# Nanobody replacements against a PadR-domain protein

The target is a transcription regulator PadR N-terminal domain-containing protein from unclassified Candidatus Bathyarchaeota.

Target sequence: MAEEQLLRSIKLGFSKPLILWLLRSKPRSGYELIKEVMRLTGVKLKPSFIYPFLHSLERGGYLAGRWAERGRRRIKYYHVTEKGERLLQRIREIFKSGFGEVLLSL

Starting nanobody, numbered sequentially along the chain: QVQLVESGGGSVQAGGSLRLSCVASGDIDDVVIFGWFRQAPGKEREGVAALFLYLGEKYYADSVKGRFTVSLDNAKNTVYLQMNSLKPEDTALYYCAADLEPTELGEGPTDYDYWGQGTQVTVSA

Predicted complex (target, then binder):
């Protein structure tokens, strides 16, 4: 197995918490999230992965979507709700635990 | 690059039905929404229907709701617009369009990234 392929798999595995972190910082479209994840990690997320994830969190009340103008288009932007903020806090606790300590000790 | 080719237009009497087809090819994995638009002579192009691929959500303009149905055949990468109970007011050049972001149809700009050449629908009284 090529080292690059292993590193990509690891980066993809963290893409969901990364997406949530990006959405906490400001509202973003799914397209912007694909671009930002690519910039930060070198991994290109597929729409078939990211949009069902965003929809699931929107249905669950963790995210909310709003249509906003960008140039000549009205684009759907997602942002984290109060319920989503609580989810992010619980995710942070996972990384603060012994799990996170092990990963950082590498 | 996405290419879109429409077919299925024609002439029909009021009350009749037509089904438009739009075959998509190229980098279609990046497409997230397909839209149908129409432009009547002397009027601006308007959105008719849209399909958000991965969520199955559909949009229809108020003027066609209940009469038109948008659908997708994933195996053939073909988007359909089933048009029933056609009226003379539906006469227009119909375009298939595709976009890489979910774009709101009918209340925002009509500017998608990719367009077909259009297929004529003519509904006689």
């Amino acid at each position: 197995m090529a080292e690059e392929q292993l590193l990509r798999s690891i980066k993809l595995g963290f893409s969901k918490p990364l997406i949530l972190w990006l959405l906490r910082s400001k509202p973003r479209s799914g397209y912007e999230l694909i671009k930002e994840v690519m910039r930060l990690t070198g991994v290109k997320l597929k729409p078939s992965f990211i949009y069902p994830f965003l929809h699931s969190l929107e249905r669950g009340g963790y995210l909310a979507g709003r249509w906003a103008e960008r140039g000549r288009r009205r684009i759907k932007y997602y942002h984290v709700t109060e319920k989503g903020e609580r989810l992010l806090q619980r995710i942070r606790e996972i990384f603060k635990s012994g799990f996170g300590e092990v990963l950082l000790s590498l | 690059q996405v290419q879109l080719v429409e077919s299925g237009g024609g002439s029909v009497q009021a009350g009749g039905s037509l089904r438009l087809s739009c075959v998509a090819s190229g980098d279609i994995d990046d497409v997230v929404i397909f839209g149908w638009f129409r432009q009547a002579p002397g009027k601006e192009r308007e959105g008719v229907a849209a399909l958000f691929l991965y969520l199955g959500e559909k949009y229809y303009a108020d003027s066609v709701k209940g009469r038109f149905t948008v659908s997708l055949d994933n195996a053939k990468n073909t988007v359909y617009l089933q048009m029933n109970s056609l009226k003379p007011e539906d006469t227009a050049l119909y375009y298939c369009a595709a976009d890489l972001e979910p774009t709101e149809l009918g209340e925002g700009p009509t500017d998608y990234d990719y367009w077909g050449q259009g297929t004529q629908v003519t509904v006689s009284a």

All structures and changes in binding here come from prediction, not measurement.

## CDR3 and the target's arginines, with V32 of CDR1

Does T103->V sacrifice predicted binding strength? The binder's T103, in CDR3, rests against target R73.

No, predicted strength is preserved. Valine sits against R73 too, and since it resembles threonine in shape but has no hydroxyl, that group probably contributes little. The starting design remains the baseline, the best design so far, on which each variant is built.

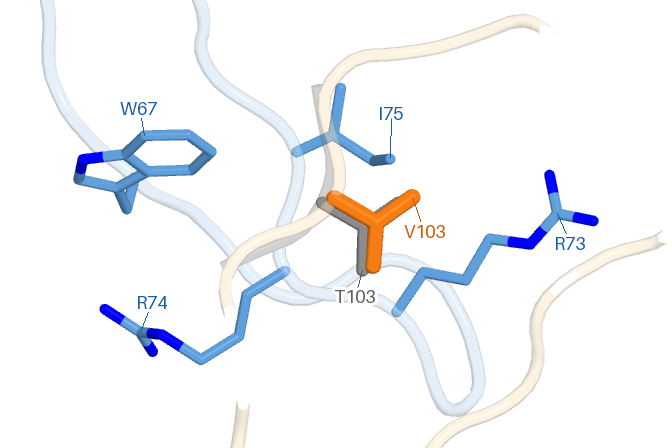
T103->V beside target W67, R73, R74 and I75, with the old side chain gray, the new one orange and the target's residues blue. Only one of the repeated predictions is pictured each time, with dashes for its possible hydrogen bonds; some don't hold up in repeat predictions, and the text doesn't count them.

Is the G108->D/D111->E variant predicted to bind better or worse than the baseline? In CDR3, G108 has no lasting contact with the target, while D111 lies against target R72 and makes a backbone hydrogen bond to R73.

Much worse, by prediction, and the nanobody can no longer be placed reliably on the target. The loop may need glycine's flexibility or aspartate's shorter reach, but the effects cannot be separated. Extra negative charge near arginines is evidently no guarantee of a gain.

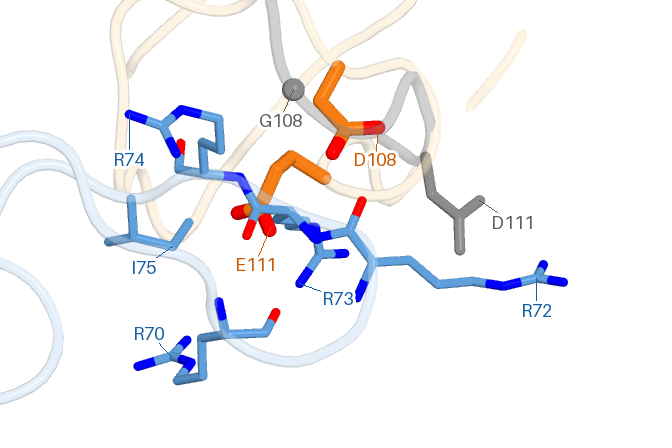
G108->D/D111->E laid onto the earlier design's pose, near target R70, R72, R73, R74 and I75.

What does V32->F/E101->M do to complex formation? V32, in CDR1, nestles against target P47 and Y51. E101, in CDR3, hydrogen-bonds to target S29, lies against Y31 and I75, and forms a salt bridge with R70.

Complex formation is predicted to be strongly disfavoured, with no dependable bound arrangement. Methionine cannot reproduce glutamate's polar contacts, and phenylalanine may be too bulky for valine's space. Either could be responsible, and neither is kept.

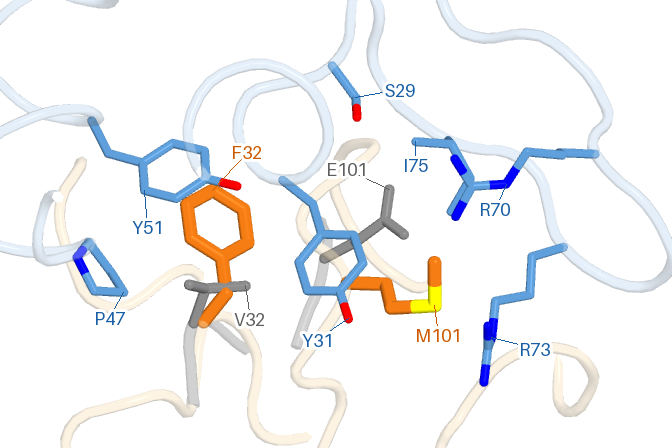
V32->F/E101->M overlaid on the earlier pose, with target S29, Y31, P47, Y51, R70 and I75.

Is it true that D99->N would impair recognition of the target? D99, in CDR3, forms a salt bridge with target R73.

Not true: recognition is predicted to improve, and this variant becomes the baseline. N99 hydrogen-bonds to R73 and binder E101 gains a salt bridge to that arginine, while binder D111 stops resting on target R72. Removing a charge may ease repulsion within this acidic loop. The new E101 bridge is unlikely to be the whole explanation, because it also appears with T103->V, which brings no gain.

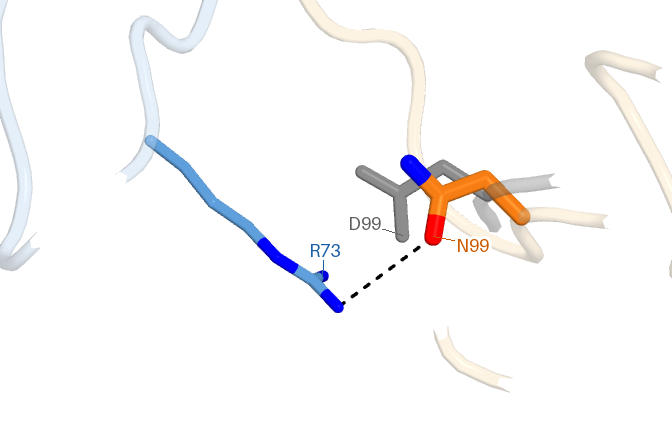
D99->N next to target R73.

## CDR2 and the target's helix

Is modelled binding strength sacrificed by Y54->G/P109->G? Y54, in CDR2, lies across target P47, S48 and P52, whereas P109, in CDR3, only grazes target R72.

Yes, predicted strength falls sharply, and no convincing complex emerges. Glycine at 54 strips away the ring that covers the helix, and glycine at 109 may loosen CDR3. This pair alone cannot show which matters more.

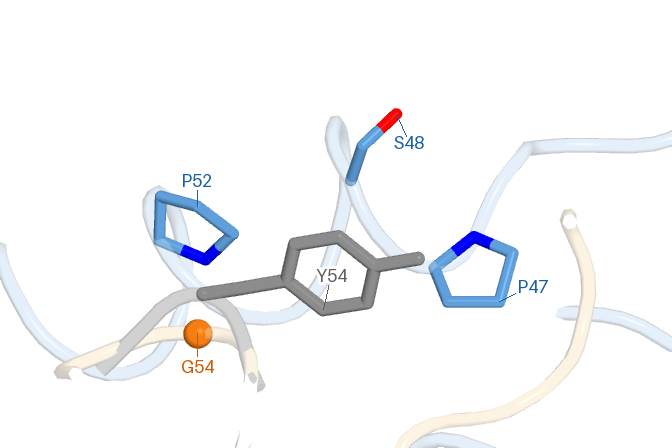
Y54->G laid onto the earlier pose, facing target P47, S48 and P52.

If you ordered D29->Y/Y54->R, should you expect better or worse binding? D29, in CDR1, only brushes target P47, and Y54 again starts against P47, S48 and P52.

Worse: expected binding drops steeply, and the binder's placement becomes uncertain. The pair removes a negative charge and adds a positive one near target K44 and K46, so repulsion may compound the loss of the ring at 54. The baseline stands.

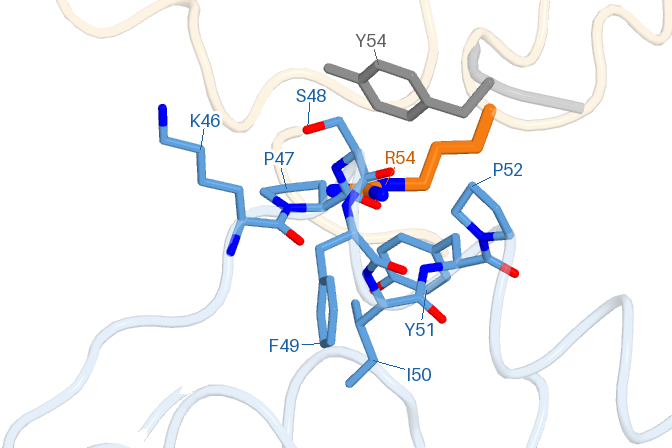
Y54->R overlaid on the earlier pose, along target K46 through P52.

How does Y54->M/L55->H affect complex formation? Both positions are in CDR2, where Y54 covers the target patch around P47 and L55 leans on target H55.

It is predicted to be heavily disfavoured, leaving no trustworthy contacts to inspect. A flexible methionine may be a poor substitute for a flat ring, although the binder's new, more polar histidine could also be at fault. Both are discarded.

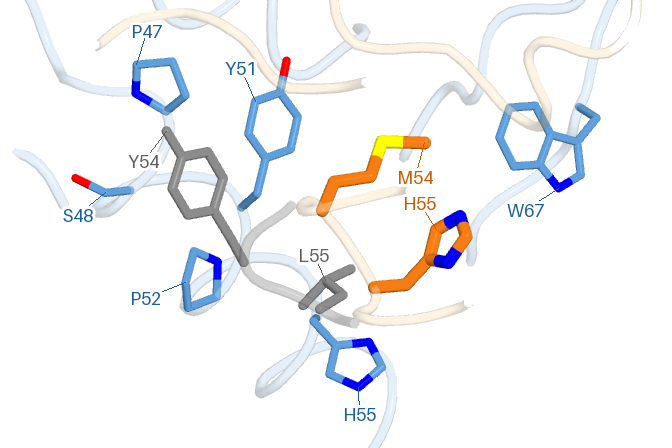
Y54->M/L55->H placed on the earlier pose, with target P47, S48, Y51, P52, H55 and W67.

Would it be fair to say that Y54->V alone impairs recognition? Only the binder's tyrosine against target P47, S48 and P52 changes.

Yes, predicted recognition is severely impaired, with no well-defined binding position. This variant isolates position 54: valine is hydrophobic, but probably too small to cover the helix as tyrosine does. Loss of the ring could therefore be enough to explain the earlier Y54 variants as well. The baseline keeps Y54.

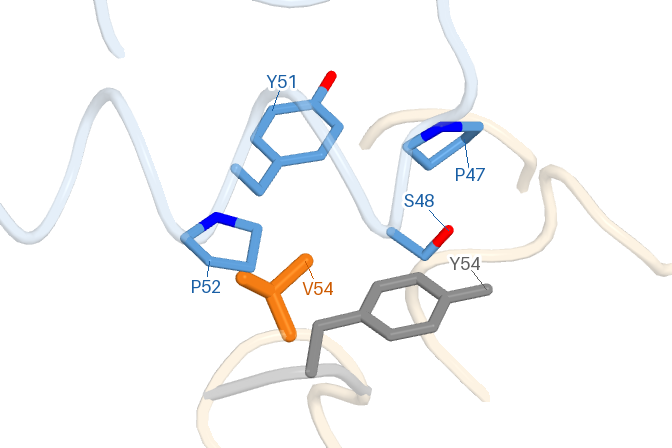
Y54->V laid onto the earlier pose, beside target P47, S48, Y51 and P52.

## CDR3 along the target's strands

Does P102->E cost any computed binding strength? P102, in CDR3, sits against target Y51.

No, predicted strength improves, and E102 joins N99 in the baseline. Glutamate keeps the Y51 contact, lies against target K76 and hydrogen-bonds to Y78. Its backbone also hydrogen-bonds to the backbone of K76. Proline restricts the chain and lacks an amide hydrogen, so replacing it plausibly lets the loop settle along the target's strand.

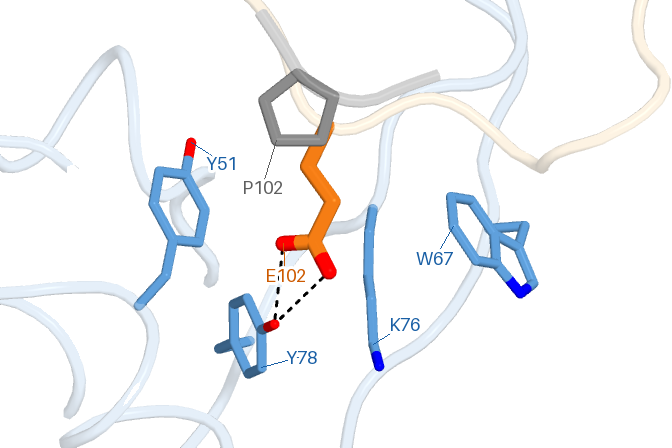
P102->E among target Y51, W67, K76 and Y78.

Is L55->S/T103->V expected to be a better or worse binder than the baseline? L55, in CDR2, leans on target H55, and T103 now only skims target W67, R74 and I75.

Neither: computed binding is about the same, and the pair is not adopted. S55 hardly reaches H55, V103 settles against target R73, and binder F52 loses its packing against target Y51. The leucine contact seems dispensable, unless the valine is making up for it.

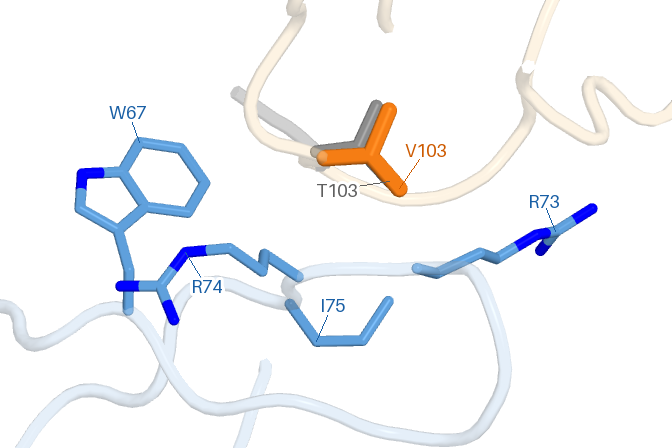
T103->V with target W67, R73, R74 and I75.

What happens to complex formation with D113->S? D113, in CDR3, is salt-bridged to target R73.

It is predicted to be disfavoured, so D113 stays. Serine makes only glancing contact with R73, and the missing charge pair is the likely cause. Compare D99->N, where neutralizing another partner of the same arginine helps: acids around a shared partner need not be equally useful.

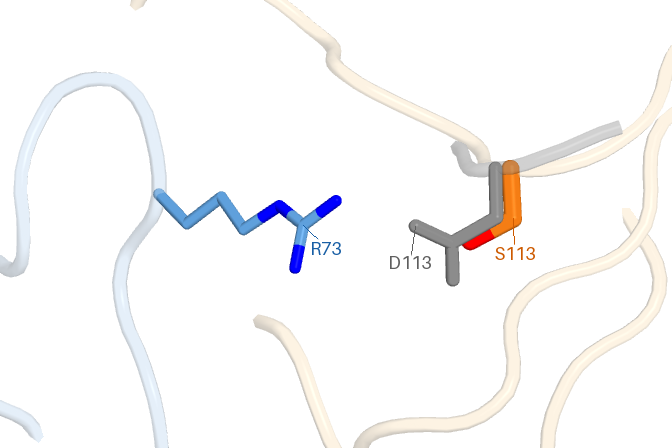
D113->S beside target R73.

Is it true that T103->V alone impairs recognition in the present baseline? With N99 and E102 in place, T103 has just faint contact with target W67, R74 and I75.

No, modelled recognition stays steady, and T103 is retained. Valine again rests on target R73 without benefit. Its neutrality here suggests that it hides no penalty in L55->S/T103->V, and that serine at 55 is tolerated.

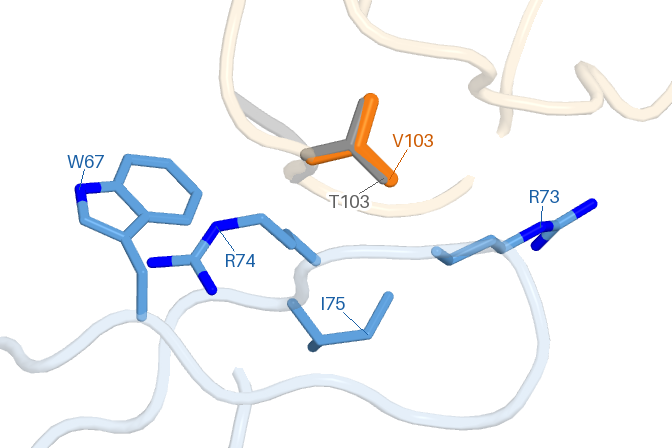
T103->V near target W67, R73, R74 and I75.

Does E102->V give up predicted binding strength? E102 lies against target Y51 and K76, pairs with the K76 backbone and hydrogen-bonds to Y78.

No, strength is predicted to hold, though the baseline keeps E102. Valine contacts target Y51 and W67 without those hydrogen bonds, and binder F52 loses its contact with Y51. Hydrophobic packing may compensate for the polar contacts. The earlier gain may thus owe more to removing proline than to glutamate's charge or any particular hydrogen bond.

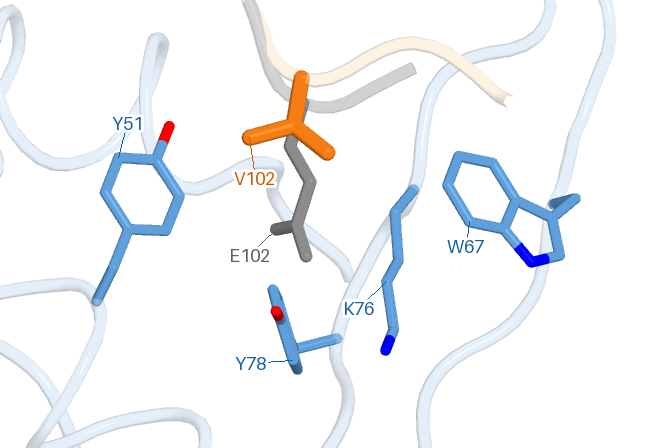
E102->V surrounded by target Y51, W67, K76 and Y78.

If you ordered E102->Y/T110->D, would its expected binding be better or worse? E102 starts with its contacts to target Y51, K76 and Y78, while T110, also in CDR3, scarcely meets target R72.

Better: predicted binding improves, and both replacements enter the baseline. Y102 fits against Y51, W67 and K76, keeping the backbone hydrogen bond to K76. D110 lies against R72, forms a salt bridge with it and makes a backbone hydrogen bond to target R73. A ring among aromatic residues and an acid beside arginines both make chemical sense, but neither can be credited alone.

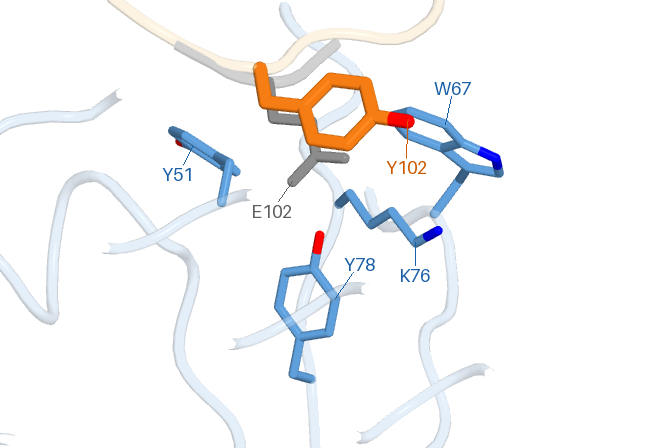
E102->Y with target Y51, W67, K76 and Y78.

## CDR1 and CDR2, from target K44 to H55

What would you predict for complex formation with D30->K? D30, in CDR1, forms a salt bridge with target K44.

It is predicted to be strongly disfavoured, and D30 is kept. The new lysine sits close to K44, probably turning attraction into repulsion. Farther away, binder D110 loses its backbone hydrogen bond to target R73, while binder N99 regains a hydrogen bond to that arginine.

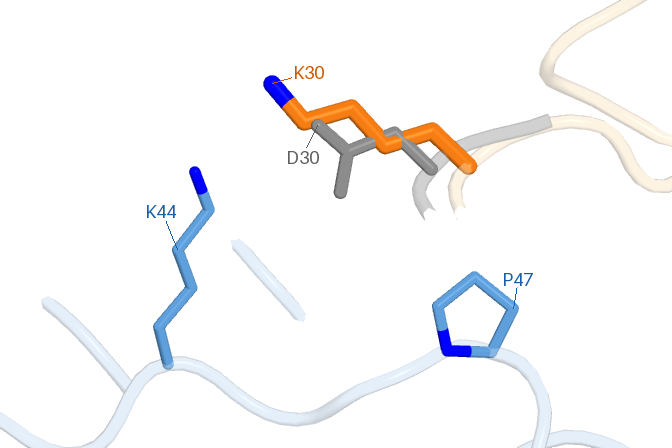
D30->K near target K44 and P47.

Is it true that Y54->R/L55->R would impair recognition? In this baseline, Y54 rests on target P47, S48 and Y51, and L55 on target H55.

True, recognition is predicted to suffer greatly, and no reliable complex is found. Losing the tyrosine may suffice, as Y54->V suggests, and arginines are probably unwelcome near an already basic surface. The variant is dropped.

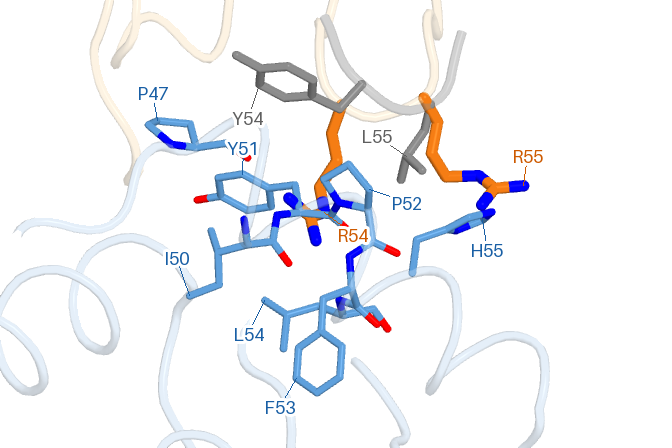
Y54->R/L55->R overlaid on the earlier pose, with target P47 and I50 through H55.

## The interface as a whole

The best design carries D99->N/P102->Y/T110->D. It is predicted to bind far better than the starting nanobody, and its interface is modelled with confidence.

Final sequence: QVQLVESGGGSVQAGGSLRLSCVASGDIDDVVIFGWFRQAPGKEREGVAALFLYLGEKYYADSVKGRFTVSLDNAKNTVYLQMNSLKPEDTALYYCAANLEYTELGEGPDDYDYWGQGTQVTVSA

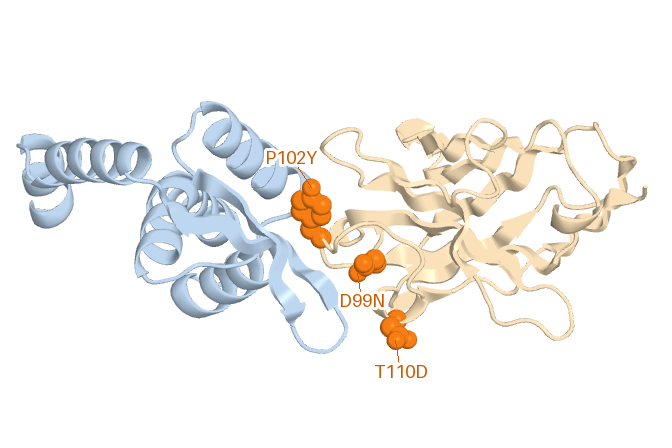
The whole final complex, with the target pale blue, the binder pale orange and the side chains that differ from the start as orange spheres.

The predictions favour a binder that meets this target's basic residues with well-placed acids. In CDR1, D29 pairs with target K46 and D30 with K44. In CDR3, E101 pairs with target R70 and R73, E104 with R74, D110 with R72, and D113 with R73. Single replacements directly support the acids at 30 and 113, while position 99 does better as neutral asparagine.

They also favour tyrosine at binder position 54, against the target's helix, with V32 and F52 packing nearby. Position 102 does better without proline: glutamate and valine both serve, and the best design has a tyrosine against target Y51, W67 and K76. Position 103 accepts threonine or valine, and 55 appears to tolerate serine.

The predictions argue against replacing Y54, reversing the charge at 30 or removing the acid at 113. V32->F/E101->M and G108->D/D111->E are also best avoided, though the harmful member of each pair remains unknown.